Interviewer: What surface does the binder cover on its target, an AraC-like ligand binding domain protein from Bacteroides cellulosilyticus?

Designer: A largely hydrophobic face of strands, bordered by loops with charged and aromatic residues. The structures and binding effects here are all computed, not measured.

Interviewer: The target sequence is: MKNSIPRYTFYKNKYGSELLIDVVELKYVKRFLAESAVHTLTYYDITFVTEGEGSFSIDNRTYQAVPGDVFFSKPGEVRNWDTSILQDGKNCIRIALAR

The 94-residue starting minibinder is: MKDRIEERLDDPEEELEEVLEKFLKKRKKDMNSSMDKGGKKYRRPRKELVRELMDFLEEFMEQMEEESGKIKKDDIEDMKKALESVFDEYEKSQ

This is the structural model for those sequences.
Amino acid sequence: MKNSIPRYTFYKNKYGSELLIDVVELKYVKRFLAESAVHTLTYYDITFVTEGEGSFSIDNRTYQAVPGDVFFSKPGEVRNWDTSILQDGKNCIRIALAR
Amino acid sequence: MKDRIEERLDDPEEELEEVLEKFLKKRKKDMNSSMDKGGKKYRRPRKELVRELMDFLEEFMEQMEEESGKIKKDDIEDMKKALESVFDEYEKSQ
Repeated sequence: MKNSIPRYTFYKNKYGSELLIDVVELKYVKRFLAESAVHTLTYYDITFVTEGEGSFSIDNRTYQAVPGDVFFSKPGEVRNWDTSILQDGKNCIRIALAR
Repeated sequence: MKDRIEERLDDPEEELEEVLEKFLKKRKKDMNSSMDKGGKKYRRPRKELVRELMDFLEEFMEQMEEESGKIKKDDIEDMKKALESVFDEYEKSQ
């Protein structure tokens, strides 16, 4: 039996194909809301928890997430993000930075 | 203004990771670290620091546009508006 952690890649549509940055409000962008809780990214991520609260893990450390917290992750780090903190229209903002 | 910005932006061929880590390193004491030793989480960074981060990303992208010639000015302006919205939303969450 072999389990694979999903790996999500950077999309280059919103600001043209040459800019290596994307800004996402999670409540409006379904592909990020559909991510598996446990995953890796191929890009850098800065997550601003603007609303909601829950837990967020990066590699082997678990953090409590509350409004005003900011998280940084690098490509390949295993993230565990409980999207239930986004229930009832709660939002987080992610800035994605491609390698 | 542009001349002073060049002191903040290193070699334009630097990888984005290196630029971002230099930015954070310069502001380490301003981060007022509720950050644990893993370097992944900042508890309620001051809005002025978030403002500076947004300005830094805007300046970095403008420099890339000037050097590349392949980046459309309209895309830069759309991204700048998005970064300003991030600051506005962060400020409201305070």

Each design edits the best binder so far, the parent sequence. Take methionine in place of Glu21, which forms a salt bridge with target Lys74, and lysine in place of Leu24, which has no steady contact. Do they hurt or help binding?

Designer: They are predicted to hurt badly, leaving no reliable pose. Losing the bridge while adding a positive charge near that lysine may be responsible.

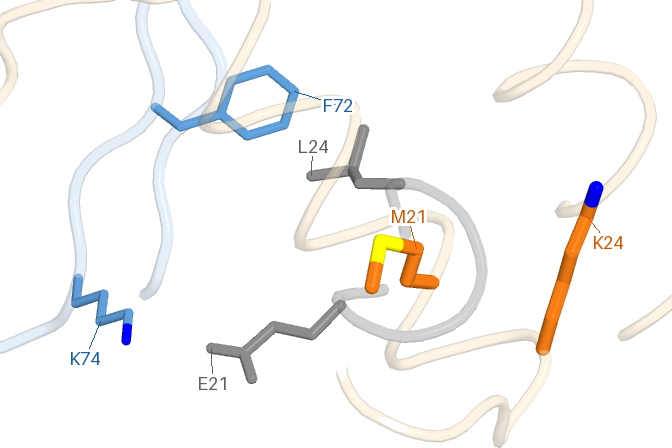
Methionine in place of Glu21 and lysine in place of Leu24, overlaid on the parent pose by target Phe72 and Lys74, with old side chains gray, new ones orange and target residues blue. Each close-up shows one of several predicted models, with close polar atoms joined by dashes; a bond that most other predictions lack is treated as absent in the text.

Interviewer: Consider tryptophan in place of Met54, which touches target Ile95, and leucine in place of Ala82, which touches target Val23. Is the effect positive, negative or null?

Designer: Null, by prediction. Leu82 keeps that contact, Trp54 finds no steady partner, and neighboring contacts shift. The extra bulk seems to buy nothing.

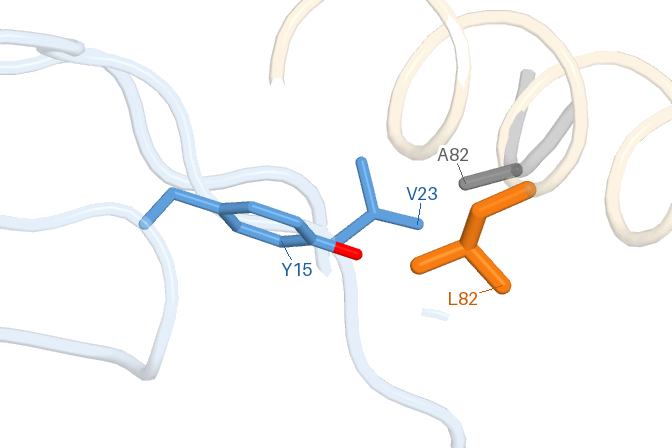
Leucine in place of Ala82, with target Tyr15 and Val23.

Interviewer: Glu17 hydrogen-bonds to target Tyr44 and pairs with target Lys74, while Asp75 rests on target Tyr15. How do leucine in place of Glu17 and tryptophan in place of Asp75 change affinity?

Designer: They probably lower it sharply. The modelled pose changes, and neither new residue holds a contact. Glu17's polar bonds may help position the first helix.

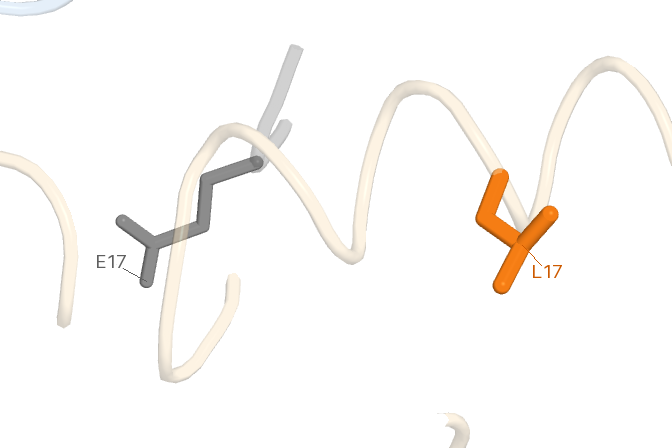
Leucine in place of Glu17, with the old binder overlaid on the new pose and no target residue near enough to draw.

Interviewer: Asp36 bonds to target Arg61 and Tyr63, and Lys41 to target Asp69 and the Gln64 backbone. Are arginine in place of Asp36 and arginine in place of Lys41 a downgrade?

Designer: Yes, a predicted downgrade. Arg36 loses contact, plausibly repelled by target Arg61. Arg41 still lies against target Tyr63, Asp69 and Phe71 but makes neither bond, so keeping the charge does not preserve the geometry.

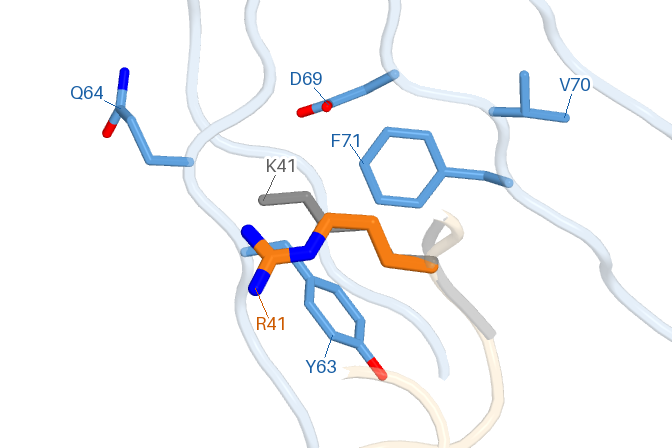
Arginine in place of Lys41, with target Tyr63, Gln64, Asp69 and Phe71.

Interviewer: Arg44 makes a backbone hydrogen bond with target Gly68, and Leu53 grazes target Ile46 and Phe48. Are glutamate in place of Arg44 and asparagine in place of Leu53 an upgrade?

Designer: No, a large predicted downgrade, with no convincing pose. Asparagine may suit that oily patch poorly, and glutamate brings negative charge near target Asp69.

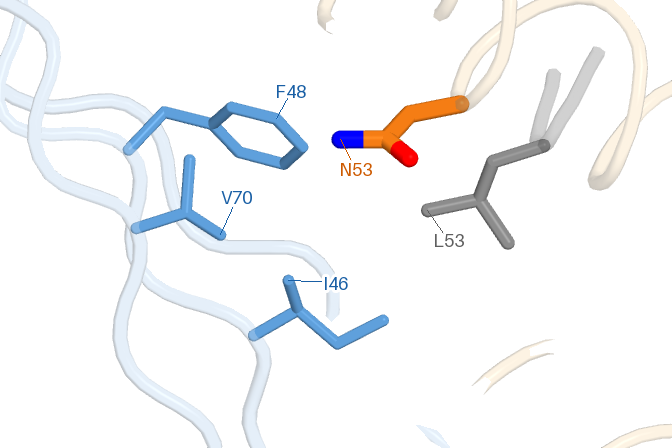
Asparagine in place of Leu53, overlaid on the parent pose by target Ile46, Phe48 and Val70.

Interviewer: Gly38 has no steady contact, while Tyr90 lies against target Phe48 and hydrogen-bonds to the target's Gly68 backbone. Would methionine in place of Gly38 and lysine in place of Tyr90 improve our binder?

Designer: No, a major predicted setback, and the pose becomes uncertain. Lysine cannot reproduce the ring's packing, and the loop may need glycine's flexibility.

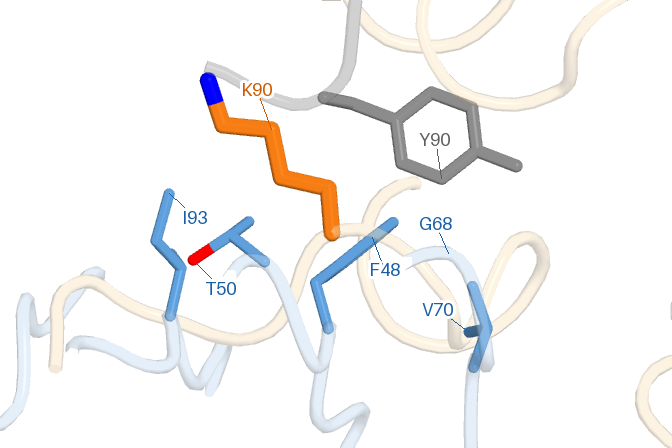
Lysine in place of Tyr90, overlaid on the parent pose by target Phe48, Thr50 and Gly68.

Interviewer: Ala82 touches target Val23, and Leu83 only brushes target Ile21, Val23 and Ile95. Do aspartate in place of Ala82 and methionine in place of Leu83 hurt or help?

Designer: They help in the prediction, and this becomes the parent sequence. Asp82 gains a salt bridge with target Lys14 and a hydrogen bond to target Tyr15, while flexible Met83 settles against target Val23 and Ile95. Either or both could supply the gain.

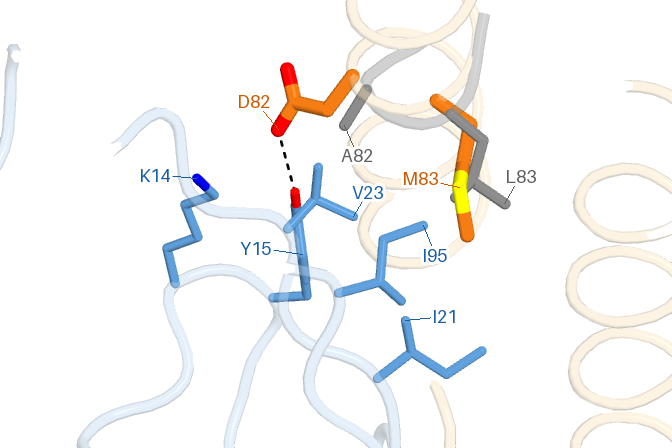
Aspartate in place of Ala82 and methionine in place of Leu83, with target Lys14, Tyr15, Val23 and Ile95.

Interviewer: What is the effect of leucine in place of Val86, which touches target Val23 and Ile93, with phenylalanine in place of Tyr90, which bonds to target Gly68?

Designer: Negative, as computed. Both residues touch more of the target, but the Gly68 hydrogen bond goes and Met83 loses target Ile95. The missing hydroxyl or crowding by leucine could explain it.

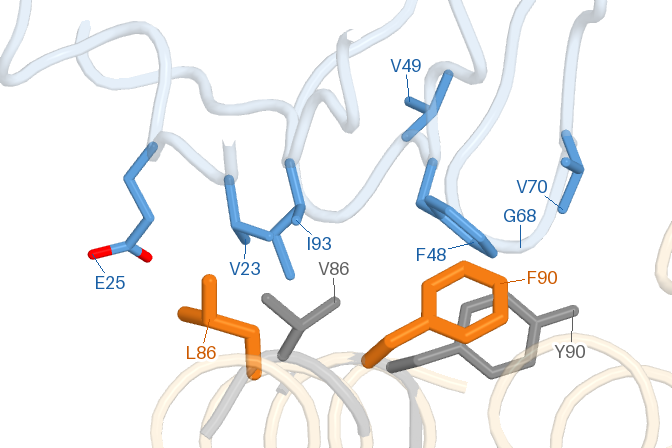
Leucine in place of Val86 and phenylalanine in place of Tyr90, with target Val23, Phe48, Gly68 and Ile93.

Interviewer: Met83 and Val86 cover target Val23, Ile93 and Ile95. How do tyrosine in place of Met83 and aspartate in place of Val86 change affinity?

Designer: Predicted affinity falls steeply, and no dependable pose emerges. A bulky ring and a buried charge probably fit this hydrophobic patch poorly.

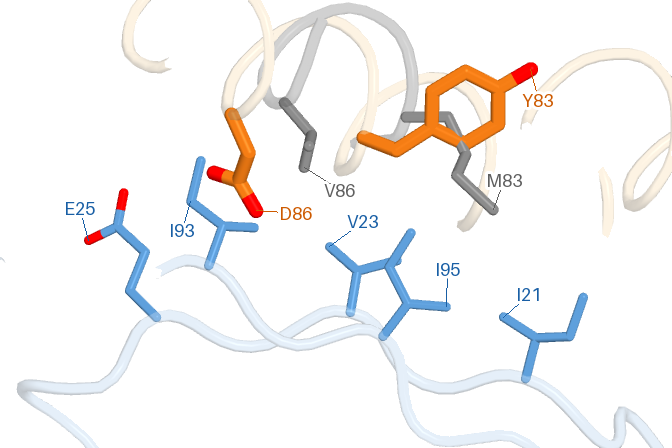
Tyrosine in place of Met83 and aspartate in place of Val86, with target Val23, Ile93 and Ile95.

Interviewer: Asp78 touches target Tyr15, and Met79 touches target Tyr15, Leu19 and Ile21. Are lysine in place of Asp78 and leucine in place of Met79 a downgrade?

Designer: No, essentially a lateral move in the prediction, so the parent sequence stays. Both still reach target Tyr15, and Leu79 keeps Ile21, which may suffice.

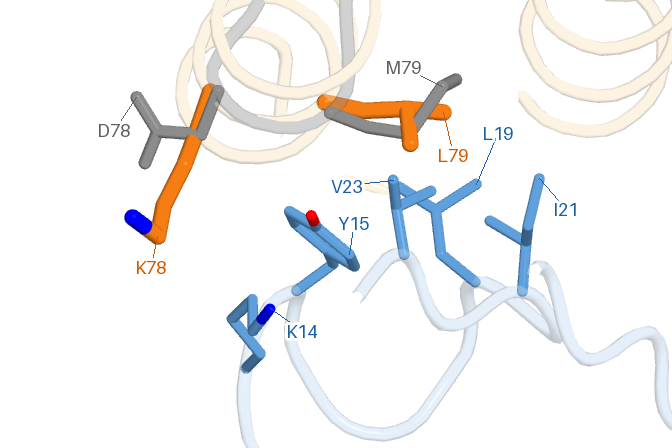
Lysine in place of Asp78 and leucine in place of Met79, with target Lys14, Tyr15, Leu19 and Ile21.

Interviewer: Arg44 sits against target Gly68, and Met61 against target Leu19, Leu20 and Ile21. Are glutamate in place of Arg44 and arginine in place of Met61 an upgrade?

Designer: No, a severe predicted downgrade. Glu44 loses contact, Arg61 only skims target Leu19, and Asp82's salt bridge disappears. Charge probably suits that hydrophobic stretch poorly, though both designs with Glu44 also do badly.

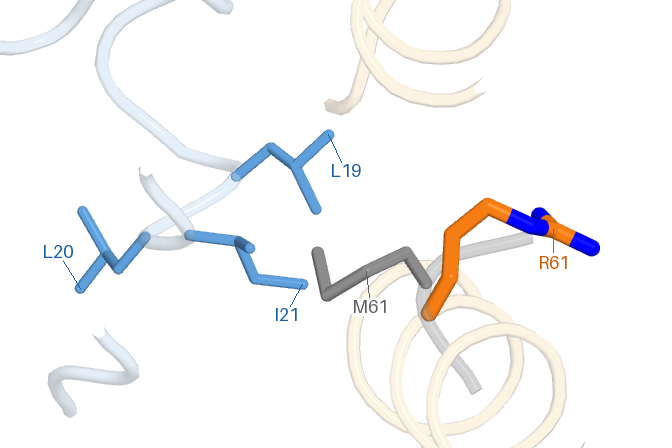
Arginine in place of Met61, with target Leu19, Leu20 and Ile21.

Interviewer: Lys40 pairs with target Glu77 and the target's Phe72 backbone, while Glu89 touches target Thr50 and Ile93, near Glu51. Would arginine in place of Lys40 and alanine in place of Glu89 improve things?

Designer: No, a lateral change by prediction. Arginine keeps lysine's contacts. Alanine removes a like-charge pairing but gives up packing, and those may cancel.

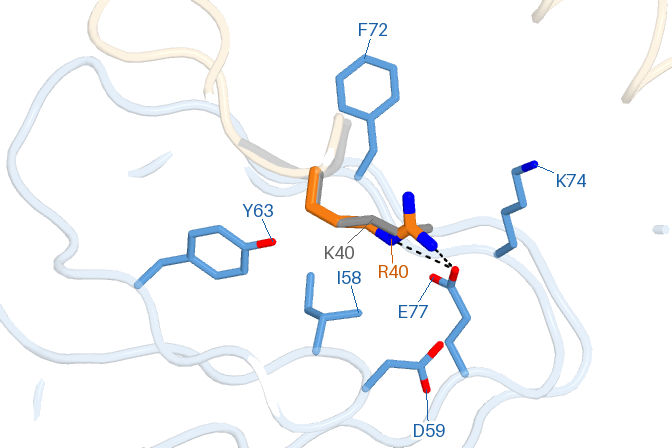
Arginine in place of Lys40, with target Ile58, Tyr63, Phe72 and Glu77.

Interviewer: Asp75 touches target Tyr15, and Asp82 bonds to target Lys14 and Tyr15. Do glutamate in place of Asp75 and histidine in place of Asp82 hurt or help?

Designer: They hurt predicted binding. Glu75 keeps its contact, but His82 trades both bonds for one to the target's Val23 backbone, probably a poor exchange.

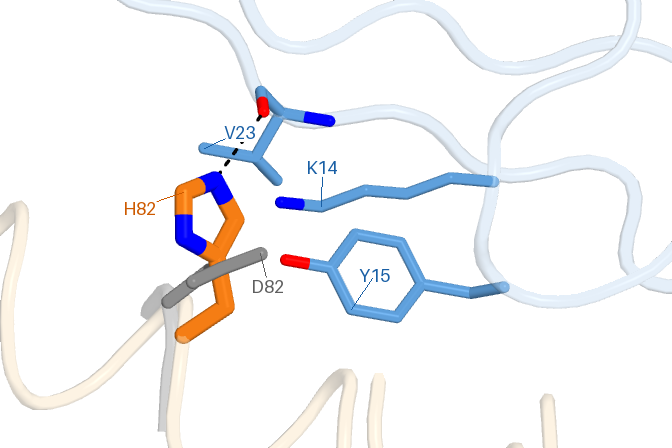
Histidine in place of Asp82, with target Lys14, Tyr15 and Val23.

Interviewer: Tyr42 pairs with the target's Val70 backbone and touches its Phe72, while Ser93 touches target Thr50. What is the effect of phenylalanine in place of Tyr42 and asparagine in place of Ser93?

Designer: Positive, as modelled, so both edits enter the parent sequence. Both residues keep the same partners, and the contacts do not explain the gain.

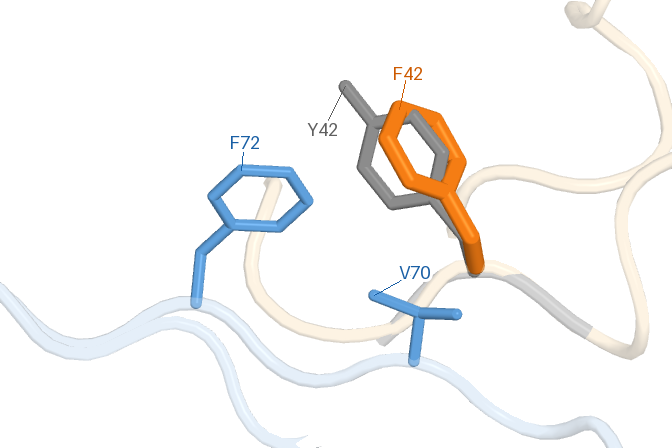
Phenylalanine in place of Tyr42, with target Val70 and Phe72.

Interviewer: Lys70 touches target Glu18, and Asp82 still bonds to target Lys14 and Tyr15. How do histidine in place of Lys70 and methionine in place of Asp82 change affinity?

Designer: They are expected to lower it greatly. His70 gains a hydrogen bond to target Glu18, but Met82 touches only target Val23, and nearby packing loosens. Aspartate's polar bonds again seem to matter.

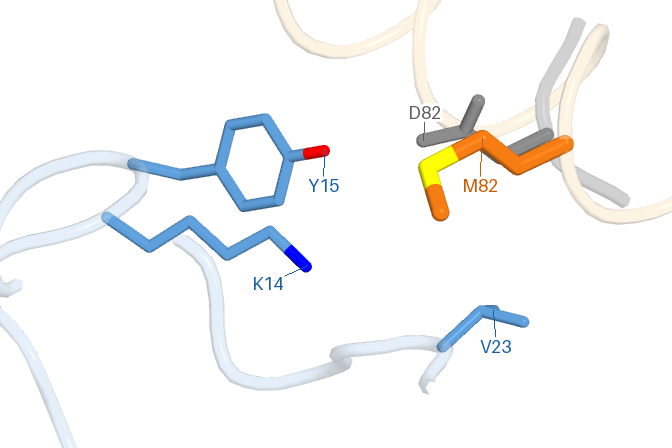
Methionine in place of Asp82, with target Lys14, Tyr15 and Val23.

Interviewer: Glu17 hydrogen-bonds to target Tyr44, and Met64 touches target Leu20. Are leucine in place of Glu17 and glutamine in place of Met64 a downgrade?

Designer: Yes, a predicted downgrade. Leu17 touches target Tyr44 but cannot hydrogen-bond to it, Gln64 loses contact, and Asp82's salt bridge goes. Any of these losses could contribute.

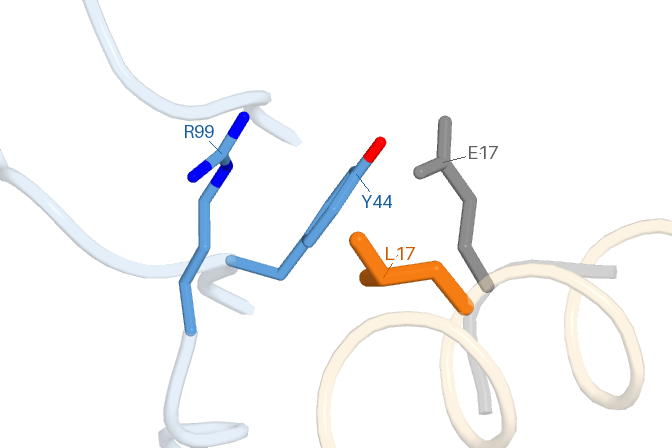
Leucine in place of Glu17, with target Tyr44 and Arg99.

Interviewer: Is glutamine in place of Met64, which touches target Leu20, an upgrade when paired with leucine in place of Asp78, which touches target Tyr15?

Designer: No, a sideways move in the prediction. Leu78 keeps its contact and Gln64 again has none. Met64 seems dispensable, which points to the Glu17 edit as the previous design's problem.

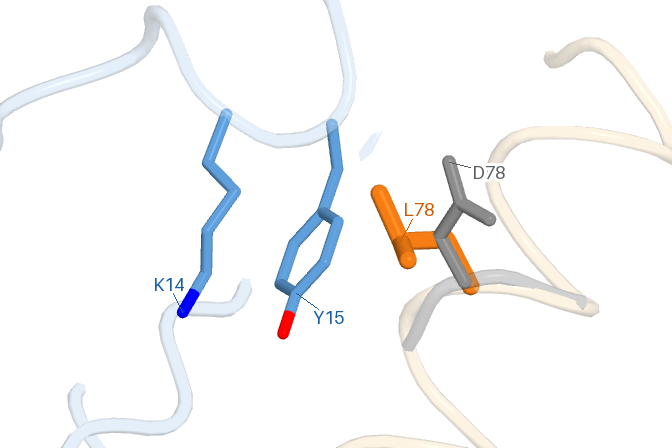
Leucine in place of Asp78, with target Lys14 and Tyr15.

Interviewer: Which design is best overall?

Designer: The one carrying Phe42, Asp82, Met83 and Asn93, predicted to bind far better than the start: MKDRIEERLDDPEEELEEVLEKFLKKRKKDMNSSMDKGGKKFRRPRKELVRELMDFLEEFMEQMEEESGKIKKDDIEDMKKDMESVFDEYEKNQ

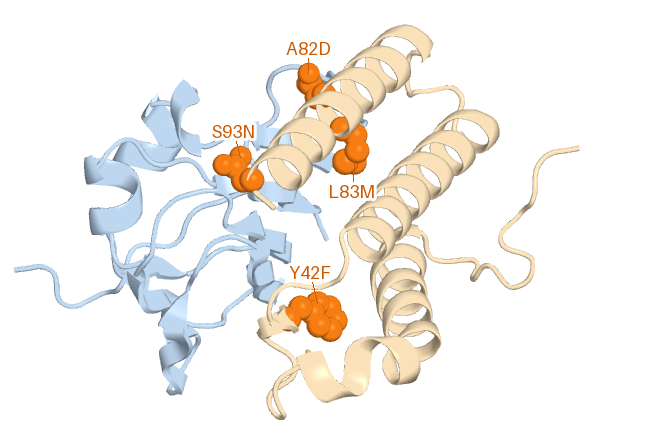
The final complex, with the target pale blue, the binder pale orange and side chains that differ from the start as orange spheres.

Interviewer: What does this target want from a binder?

Designer: The predictions favor a hydrophobic center, with binder Met61 on target Leu19 and Ile21, and binder Met83 and Val86 over target Val23, Ile93 and Ile95. Binder Phe42 pairs with the target's Val70 backbone, and Tyr90 offers a ring to target Phe48 and a hydrogen bond to Gly68.

Around the edge they favor matched polar groups: binder Asp82 for target Lys14 and Tyr15, Glu17 for target Tyr44, Glu21 for target Lys74, Asp36 for target Arg61, Lys41 for target Asp69, and lysine or arginine at binder position 40 for target Glu77. Binder positions 64, 78 and 89 look tolerant.

Since the edits come in pairs, individual roles remain inferences. Still, the predictions argue against charges in the hydrophobic center, charge reversals at binder positions 36 and 44, and giving up a polar bond for extra packing.